Designing a minibinder against a bacterial transcriptional repressor

The target is a bacterial transcriptional repressor, or possibly one domain of it.

Target sequence: MTKPAQTTLRLTPRRQIILEILRERGHLDAYGLLELARRKDPRISLATVYRALAYFRERNLIQGRSFGEGRSHFEVHDAGTGAHAHFVCTRCGKVREVKGKFIRDMEALAQRERFRVTGAHLDLFGLCGDCAAR

Starting binder sequence: DKEERKMYKDIKKAQAKQIEELGELIKTLGNSSSNPKKLEELIELFFRFVESEDFDEIDELEEQINELYEELKK

Modelled complex:
């Protein structure tokens, strides 16, 4: 039962596909990942996706969390530790990270109240543009 | 921590389903294949895939299994 030191990241072709998708799309659950990954390699299975996600999570390259009623969603772990906002489509399940003046205003308010923010999550549930257009 | 347990549960469920599906594909292929040496190699790869606990090895074996299966299927 040996655990080798993690001195290098080993990116198989399938792991590269999955990581690339996560970097491009931000937030996806495993099924959304599978759908997109199969466009590049049709033989990718759901098990392969989950194994790759576990590999990246063990190495702190991604993070996962559940949103309300849904499956876990995954995103590339950024270096920042500040507040995050997410738009969650309740019809298709798409999740998009949102940053901007709204978040900066909340952090500024916390600082004025002498409260040191070490993390925050705000989920906004609704319909994405595609789902709302009809 | 709860997210870790959920993830491992999802992995195990997906892996078990994949093993079941591959096993049935190989069994069906064995009933019609005329290449017993290559079929034996495929079966050996499958058993290693089932027994492995190393995700790197599992992913490599999956690729080898898929390649050999398509060769035998033609």
């Amino acid at each position: 039962m040996t655990k080798p030191a993690q001195t290098t990241l080993r990116l198989t072709p399938r792991r590269q596909i999955i990581l690339e998708i996560l970097r491009e799309r931000g937030h996806l659950d495993a099924y959304g990942l599978l759908e997109l990954a199969r466009r590049k390699d049709p033989r990718i299975s759901l098990a392969t996706v989950y194994r790759a996600l576990a590999y990246f999570r063990e190495r702190n390259l991604i993070q996962g969390r559940s949103f309300g009623e849904g499956r876990s969603h995954f995103e590339v772990h950024d270096a920042g530790t500040g507040a995050h906002a997410h738009f969650v489509c309740t019809r298709c399940g798409k999740v998009r990270e949102v940053k901007g003046k709204f978040i900066r205003d909340m952090e500024a308010l916390a600082q004025r109240e002498r409260f040191r923010v070490t993390g925050a999550h705000l989920d906004l549930f609704g319909l994405c543009g595609d789902c709302a257009a009809r | 921590d709860k997210e870790e347990r959920k993830m491992y549960k999802d992995i195990k469920k997906a892996q078990a389903k994949q093993i079941e599906e591959l096993g049935e594909l190989i069994k069906t292929l064995g009933n019609s294949s005329s290449n017993p040496k290559k079929l034996e190699e495929l079966i050996e790869l499958f058993f290693r895939f089932v027994e492995s606990e190393d995700f790197d090895e599992i992913d490599e074996l999956e690729e080898q299994i898929n390649e050999l299966y398509e060769e035998l299927k033609k």

Every structure described here, and every gain, loss or tie, is a computational estimate rather than a measurement.

1. Problem: Ile58, in the binder's third helix, packs against the target's Arg51. What does shortening it with Ile58Val do? Solution: The prediction hardly moves, and the starting sequence remains the working design. Valine still rests on Arg51, so the extra carbon of isoleucine appears to be dispensable.

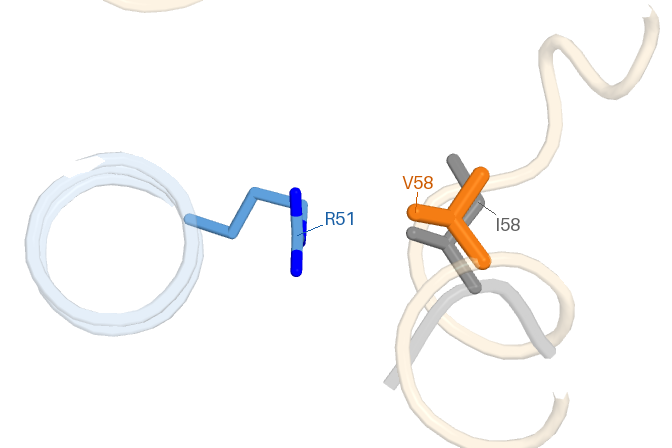
Ile58Val beside the target's Arg51, with the old side chain in gray, the new one in orange and target residues in blue. These views use one predicted model apiece and draw its polar contacts as dashes; the text counts only contacts that most of the models share.

2. Problem: Glu67, also in the binder's third helix, has no lasting contact with the target. Does Glu67Asp make a difference? Solution: The variant scores about the same and is not kept. Asp67 forms a salt bridge with the target's Arg43 and the binder's Lys6 meets target Ser66, but the binder's Glu3 loses its hydrogen bond to target Ser72. These changes may cancel out.

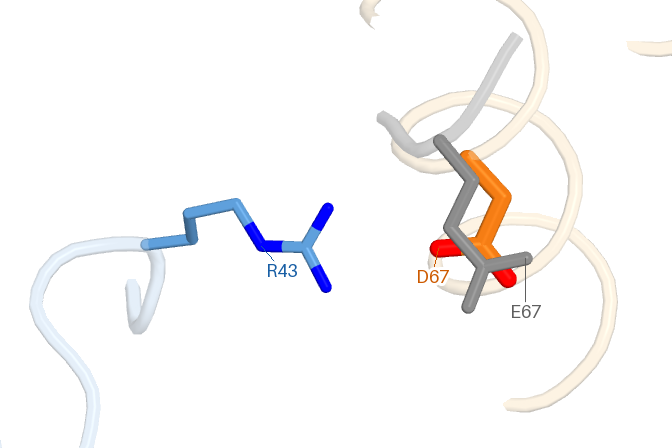
Glu67Asp with the target's Arg43.

3. Problem: The binder's Asn66, in the third helix, lies against the target's Arg43. How does the smaller polar side chain of Asn66Ser fare? Solution: This variant is a better predicted binder and becomes the working design. The serine hydrogen-bonds to target Arg14 instead. Nearby, the binder's Glu62 gains packing on target Thr48, while its Glu63 packs on target Pro13 and bonds to the backbone of Arg14. The smaller residue probably lets this stretch of helix settle more closely.

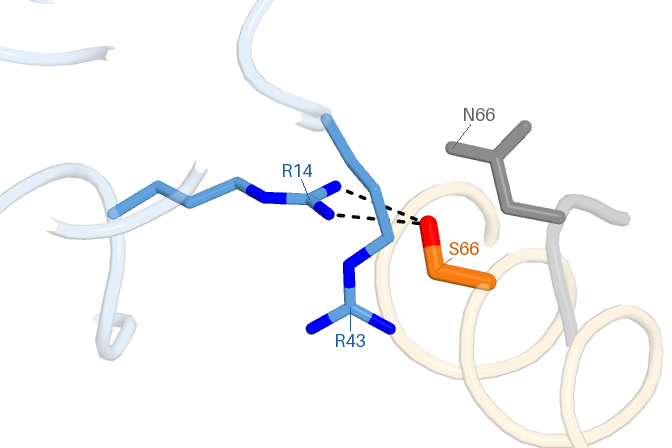
Asn66Ser with the target's Arg14 and Arg43.

4. Problem: Phe49, in the binder's second helix, only grazes the target's Arg51. What follows when Phe49Tyr adds a hydroxyl to the ring? Solution: The modelled interaction gets much weaker, so phenylalanine stays. Tyrosine is just as marginal a contact, but the binder's Gln18 loses its hydrogen bonds to target Ser45 and Arg51 and its packing on Ala47. The damage seems indirect, perhaps because the hydroxyl disturbs how the binder's helices fit together.

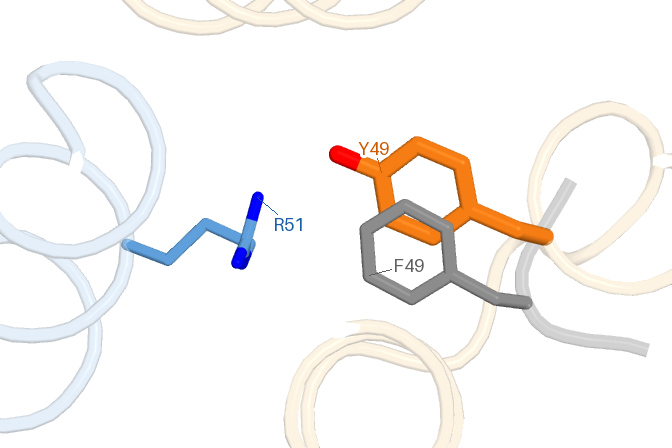
Phe49Tyr near the target's Arg51.

5. Problem: Asp59, in the binder's third helix, forms salt bridges with the target's Arg15 and Arg51. Can Asp59Gln, polar but uncharged, do the same job? Solution: The variant falls far behind in the prediction and is dropped. Gln59 merely packs against target Thr12, both bridges are gone, and the binder's Gln18 stops packing on target Ser45. A neutral amide is probably a poor substitute for a carboxylate between two positive side chains.

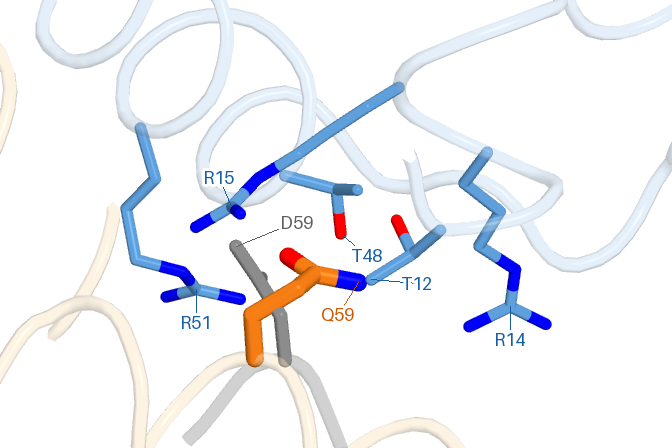
Asp59Gln among the target's Thr12, Arg14, Arg15, Thr48 and Arg51.

6. Problem: Asp59Glu keeps the binder's negative charge at the same site and adds one carbon. How does it compare with the aspartate that bridges target Arg15 and Arg51? Solution: It is a poorer predicted binder, though by less than the glutamine variant, and Asp59 stays. Glutamate retains only the Arg51 bridge, and the binder's Glu63 loses its packing and backbone hydrogen bond with target Arg14. The site appears to need the right reach as well as the right charge.

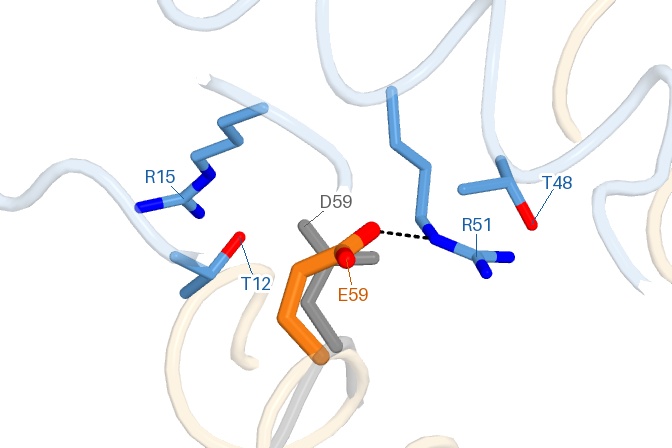
Asp59Glu among the target's Thr12, Arg15, Thr48 and Arg51.

7. Problem: The ring of Phe55, in the binder's third helix, packs on the target's Arg51. What happens if Phe55Asp offers that arginine an acid instead? Solution: The mutation is expected to reduce affinity sharply and is discarded. Asp55 scarcely reaches target Arg15 and Arg51. The binder's Glu62 gains a hydrogen bond to target Ser45, but its Glu63 comes away from target Pro13 and Arg14. A charge with no salt bridge, close to the binder's own Asp56 and Asp59, may be costly.

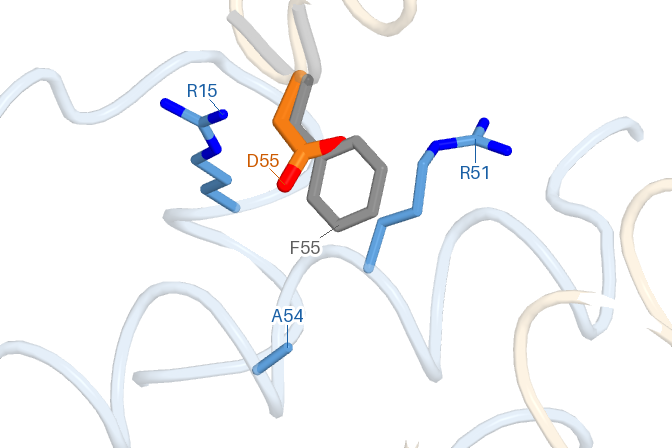
Phe55Asp with the target's Arg15, Arg51 and Ala54.

8. Problem: Asp10, in the binder's first helix, sits against the target's Tyr50. What is the effect of making it hydrophobic with Asp10Leu? Solution: The variant comes out ahead in the prediction, and Leu10 joins Ser66 in the working design. Leucine also packs on Tyr50, and the binder's Ile11 gains contact with target Arg51, although its Met7 loses target Leu53 and Ala54. An aromatic ring likely suits a nonpolar neighbor better than a carboxylate, which prefers water.

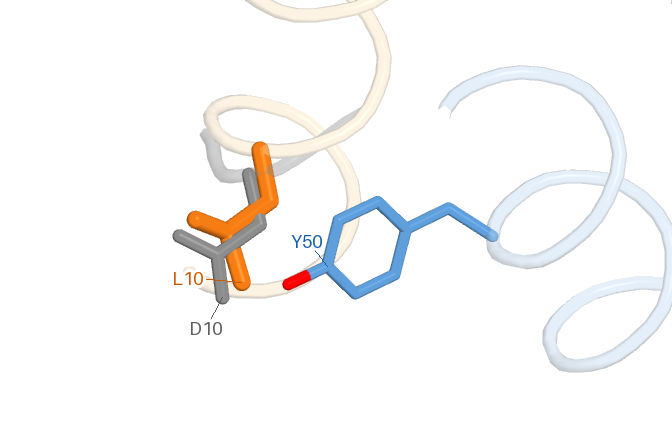
Asp10Leu against the target's Tyr50.

9. Problem: Gln15, in the binder's first helix, hydrogen-bonds to the target's Arg51. How does the aromatic side chain of Gln15Tyr do here? Solution: It is far inferior by the score, and glutamine is retained. The variant cannot be placed reliably on the target, so there are no new contacts to interpret. One possibility is that a rigid ring neither fits beside Arg51 nor reproduces the amide's hydrogen bond.

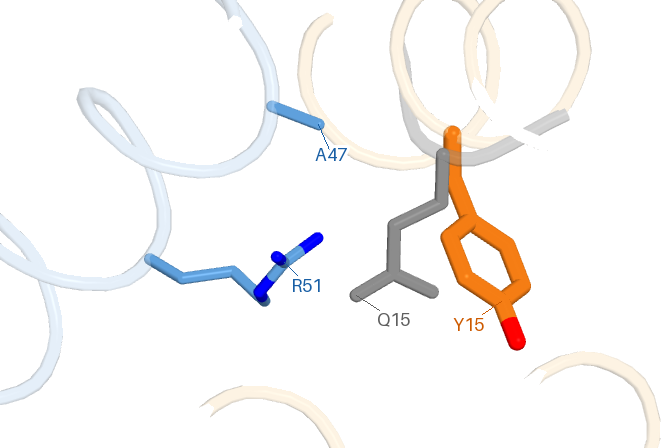
Gln15Tyr with the target's Ala47 and Arg51.

10. Problem: Glu62, in the binder's third helix, forms salt bridges with target Arg14 and Arg51, hydrogen-bonds to Thr48, and packs on Arg14 and Thr48. What does the shorter acid of Glu62Asp bring? Solution: The modelled interaction gets stronger, and the mutation is carried forward. Asp62 keeps both bridges and the Thr48 bond and adds a backbone hydrogen bond with Arg14, while the binder's Met7 regains target Ala54. Aspartate may hold the same partners more snugly, with less flexibility to give up.

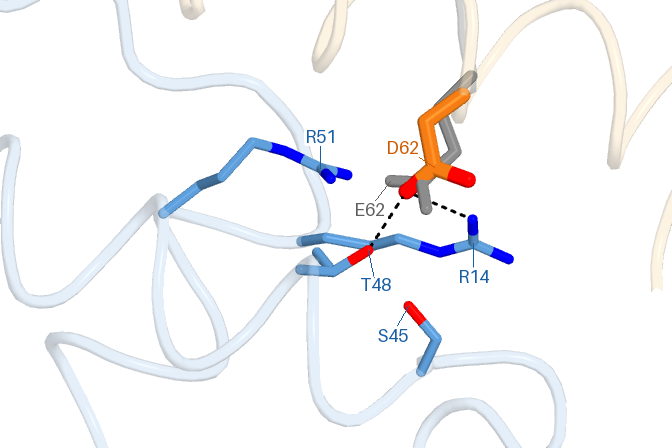
Glu62Asp among the target's Arg14, Ser45, Thr48 and Arg51.

11. Problem: Lys2, at the start of the binder's first helix, makes no persistent contact with the target. Does Lys2Ile matter? Solution: Predicted binding is essentially unchanged, and the working design keeps its lysine. Isoleucine finds no partner either, which probably explains why exchanging a charge for a hydrophobic group has so little effect.

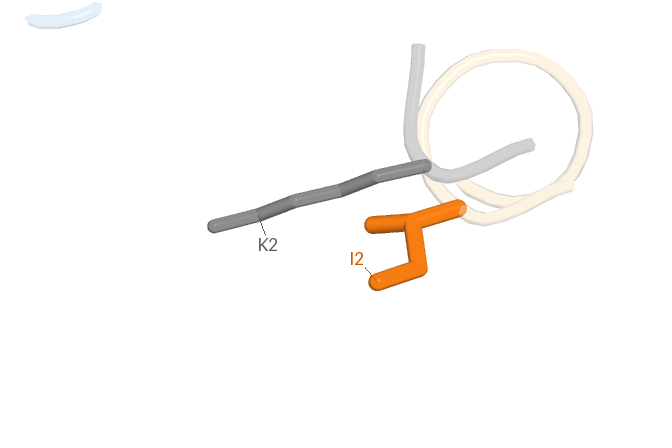
Lys2Ile, with no target residue close enough to be drawn.

12. Problem: The binder's Phe55 still packs on the target's Arg51. What if Phe55Asn replaces the ring with a small neutral amide? Solution: The two designs are level in the prediction, so Phe55 stays. Asparagine preserves the packing on Arg51, showing that the model does not require a ring here. Since asparagine and aspartate are similar in size, the earlier penalty for Phe55Asp more likely came from its charge than from lost bulk.

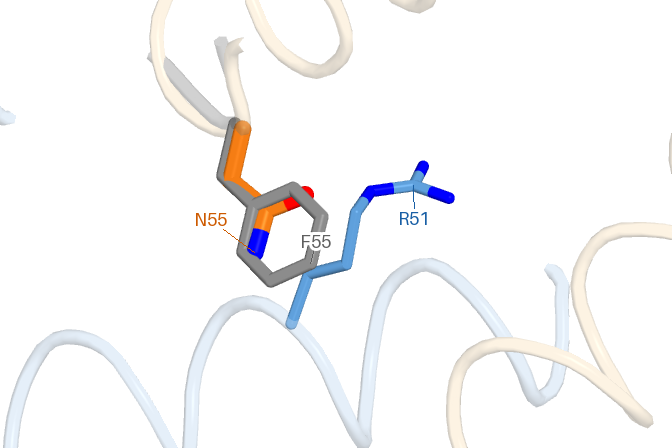
Phe55Asn beside the target's Arg51.

13. Problem: Glu3, in the binder's first helix, packs on target Arg57 and hydrogen-bonds to target Ser72. How does Glu3Thr fare? Solution: The score is much the same, and the mutation is not adopted. Threonine only brushes Arg57 and makes no bond to Ser72, and the binder's Met7 loses its packing on target Tyr50. The contacts of Glu3, at the edge of the interface, apparently contribute little.

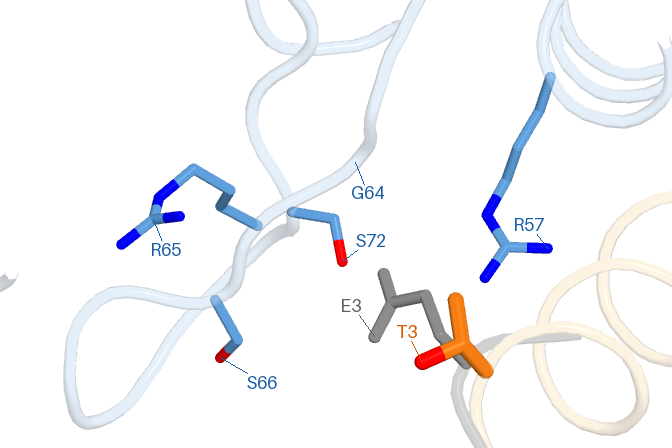
Glu3Thr with the target's Arg57, Gly64, Arg65, Ser66 and Ser72.

14. Problem: Asp1, at the binder's amino terminus, forms a salt bridge with the target's Arg57. What does removing its charge with Asp1Ser do? Solution: No real change in affinity is expected, and the working design stands. Serine has no stable contact with the target. A salt bridge at a chain end is probably mobile and exposed to water, and so worth little.

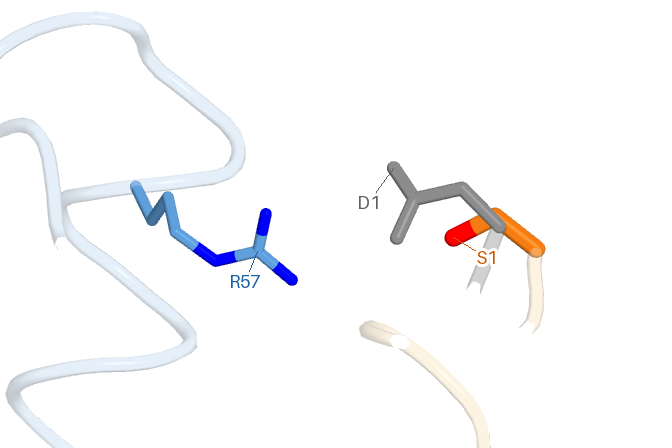
Asp1Ser near the target's Arg57.

15. Problem: The binder's Asp62 bridges target Arg14 and Arg51 and hydrogen-bonds with Arg14 and Thr48. Can the flexible, nonpolar side chain of Asp62Met serve instead? Solution: This is a far poorer predicted binder, and aspartate remains. Methionine only skims the two arginines. The binder's Glu63 picks up a bridge to Arg14, but its Met7 and Asp56 lose packing on target Tyr50 and Arg10, respectively. The site seems to need a carboxylate, which both glutamate and aspartate supplied.

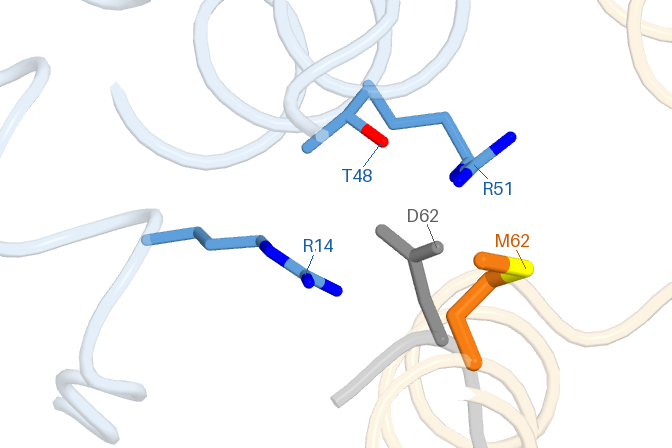
Asp62Met among the target's Arg14, Thr48 and Arg51.

16. Problem: Asn35 lies in a binder loop with no regular target contact. Does the added negative charge of Asn35Asp have an effect? Solution: The variant ties in the prediction and is set aside. Asp35 also stays clear of the target, and the binder's Met7 loses target Ala54 at no evident cost. Extra charge so far from the target's arginines appears to accomplish nothing.

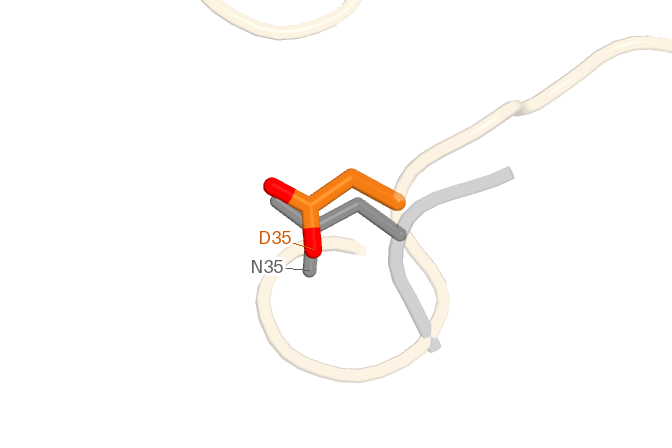
Asn35Asp, with no target residue near enough to be shown.

17. Problem: The binder's Ile58 packs on the target's Arg51. What happens when Ile58Asp puts an acid next to that arginine? Solution: The modelled interaction becomes far weaker, so isoleucine is kept. Asp58 touches Arg51 without forming a salt bridge. The binder's Gln18 loses its hydrogen bond to Arg51, and its Asp56 loses both packing and a bridge with target Arg10. Because valine was tolerated, the likely trouble is an unpaired charge in a spot suited to nonpolar packing.

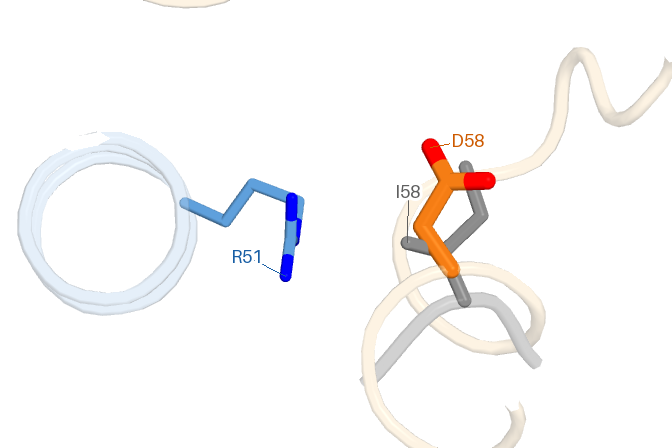
Ile58Asp beside the target's Arg51.

18. Problem: The binder's Asp59 both packs against and bridges target Arg15 and Arg51. How does Asp59Leu, similar in shape but nonpolar, compare? Solution: It comes out far behind in the prediction and is not taken up. No trustworthy arrangement of the complex emerges, so its contacts are unknown. Together with the glutamine and glutamate variants, this suggests that losing the charge here costs more than shifting it.

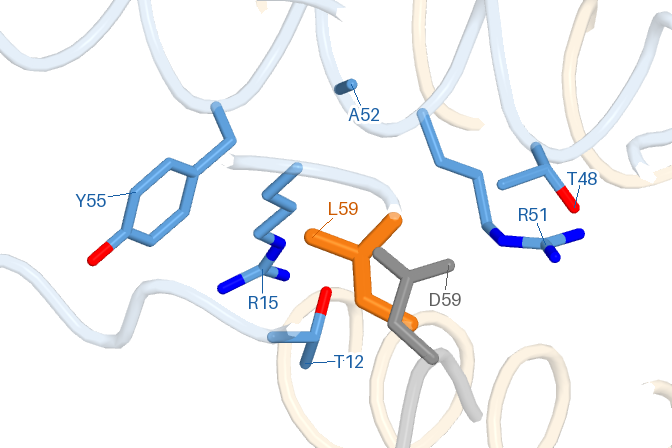
Asp59Leu, laid onto the working design's pose, with the target's Thr12, Arg15, Thr48, Arg51, Ala52 and Tyr55.

19. Problem: Gln18, in the binder's first helix, hydrogen-bonds to target Ser45 and Arg51 and packs on Ser45 and Ala47. What does Gln18Tyr do? Solution: The variant is inferior by the score, and Gln18 stays. Tyrosine keeps only the packing on Ser45. The binder's Met7 loses target Tyr50, while its Lys73 no longer sits near the like-charged target Arg43. Relieving that repulsion apparently does not repay the loss of the amide's hydrogen bonds.

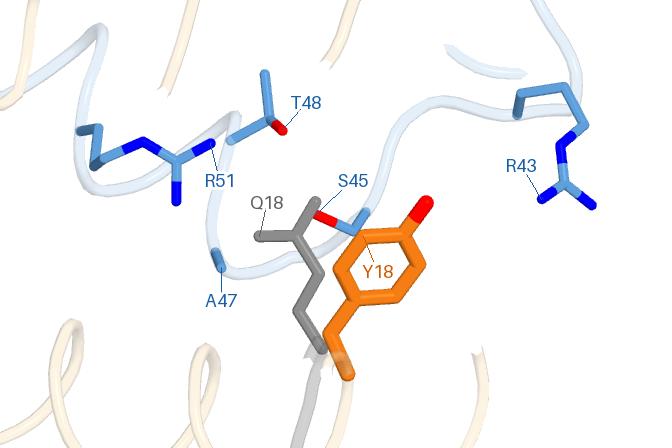
Gln18Tyr among the target's Arg43, Ser45, Ala47, Thr48 and Arg51.

The best design carries Asp10Leu, Glu62Asp and Asn66Ser. It is a far better predicted binder than the starting design, and its interface is modelled with confidence.

Final binder sequence: DKEERKMYKLIKKAQAKQIEELGELIKTLGNSSSNPKKLEELIELFFRFVESEDFDEIDELDEQISELYEELKK

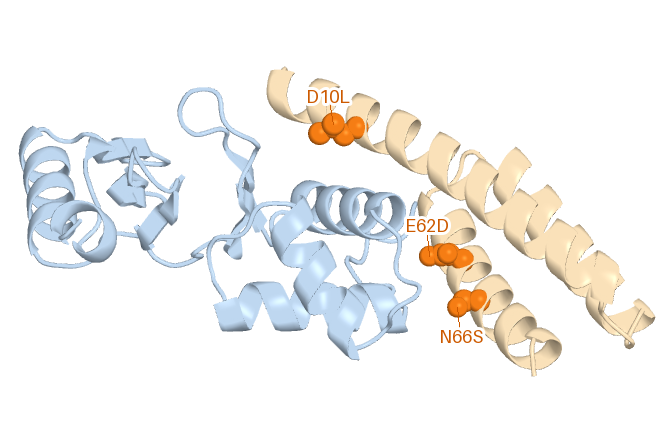
The whole final complex, with the target in pale blue, the binder in pale orange and the side chains that differ from the start as orange spheres.

For this target, the predictions favor short acids placed precisely against Arg14, Arg15 and Arg51. Aspartate is preferred at binder positions 59 and 62, where each bridges two arginines. Glutamate does less well at both, and the uncharged replacements do far worse. A small serine at binder position 66 adds a hydrogen bond to target Arg14.

Along the binder's first helix, the predictions favor leucine over aspartate at position 10, which joins Met7, Ile11 and Ala14 in a nonpolar patch against target Tyr50. They also favor glutamine over tyrosine at binder positions 15 and 18, where the amides hydrogen-bond to target Arg51 and, from position 18, to Ser45.

Acids are not welcome everywhere around the target's Arg51. Binder position 55 accepts phenylalanine or asparagine and position 58 accepts isoleucine or valine, but aspartate is best avoided at both, as is tyrosine in place of the binder's Phe49. The mutations tried at binder positions 1, 2, 3, 35 and 67 leave predicted binding about the same, so the side chains that matter most appear to be those facing the target's central arginines and Tyr50.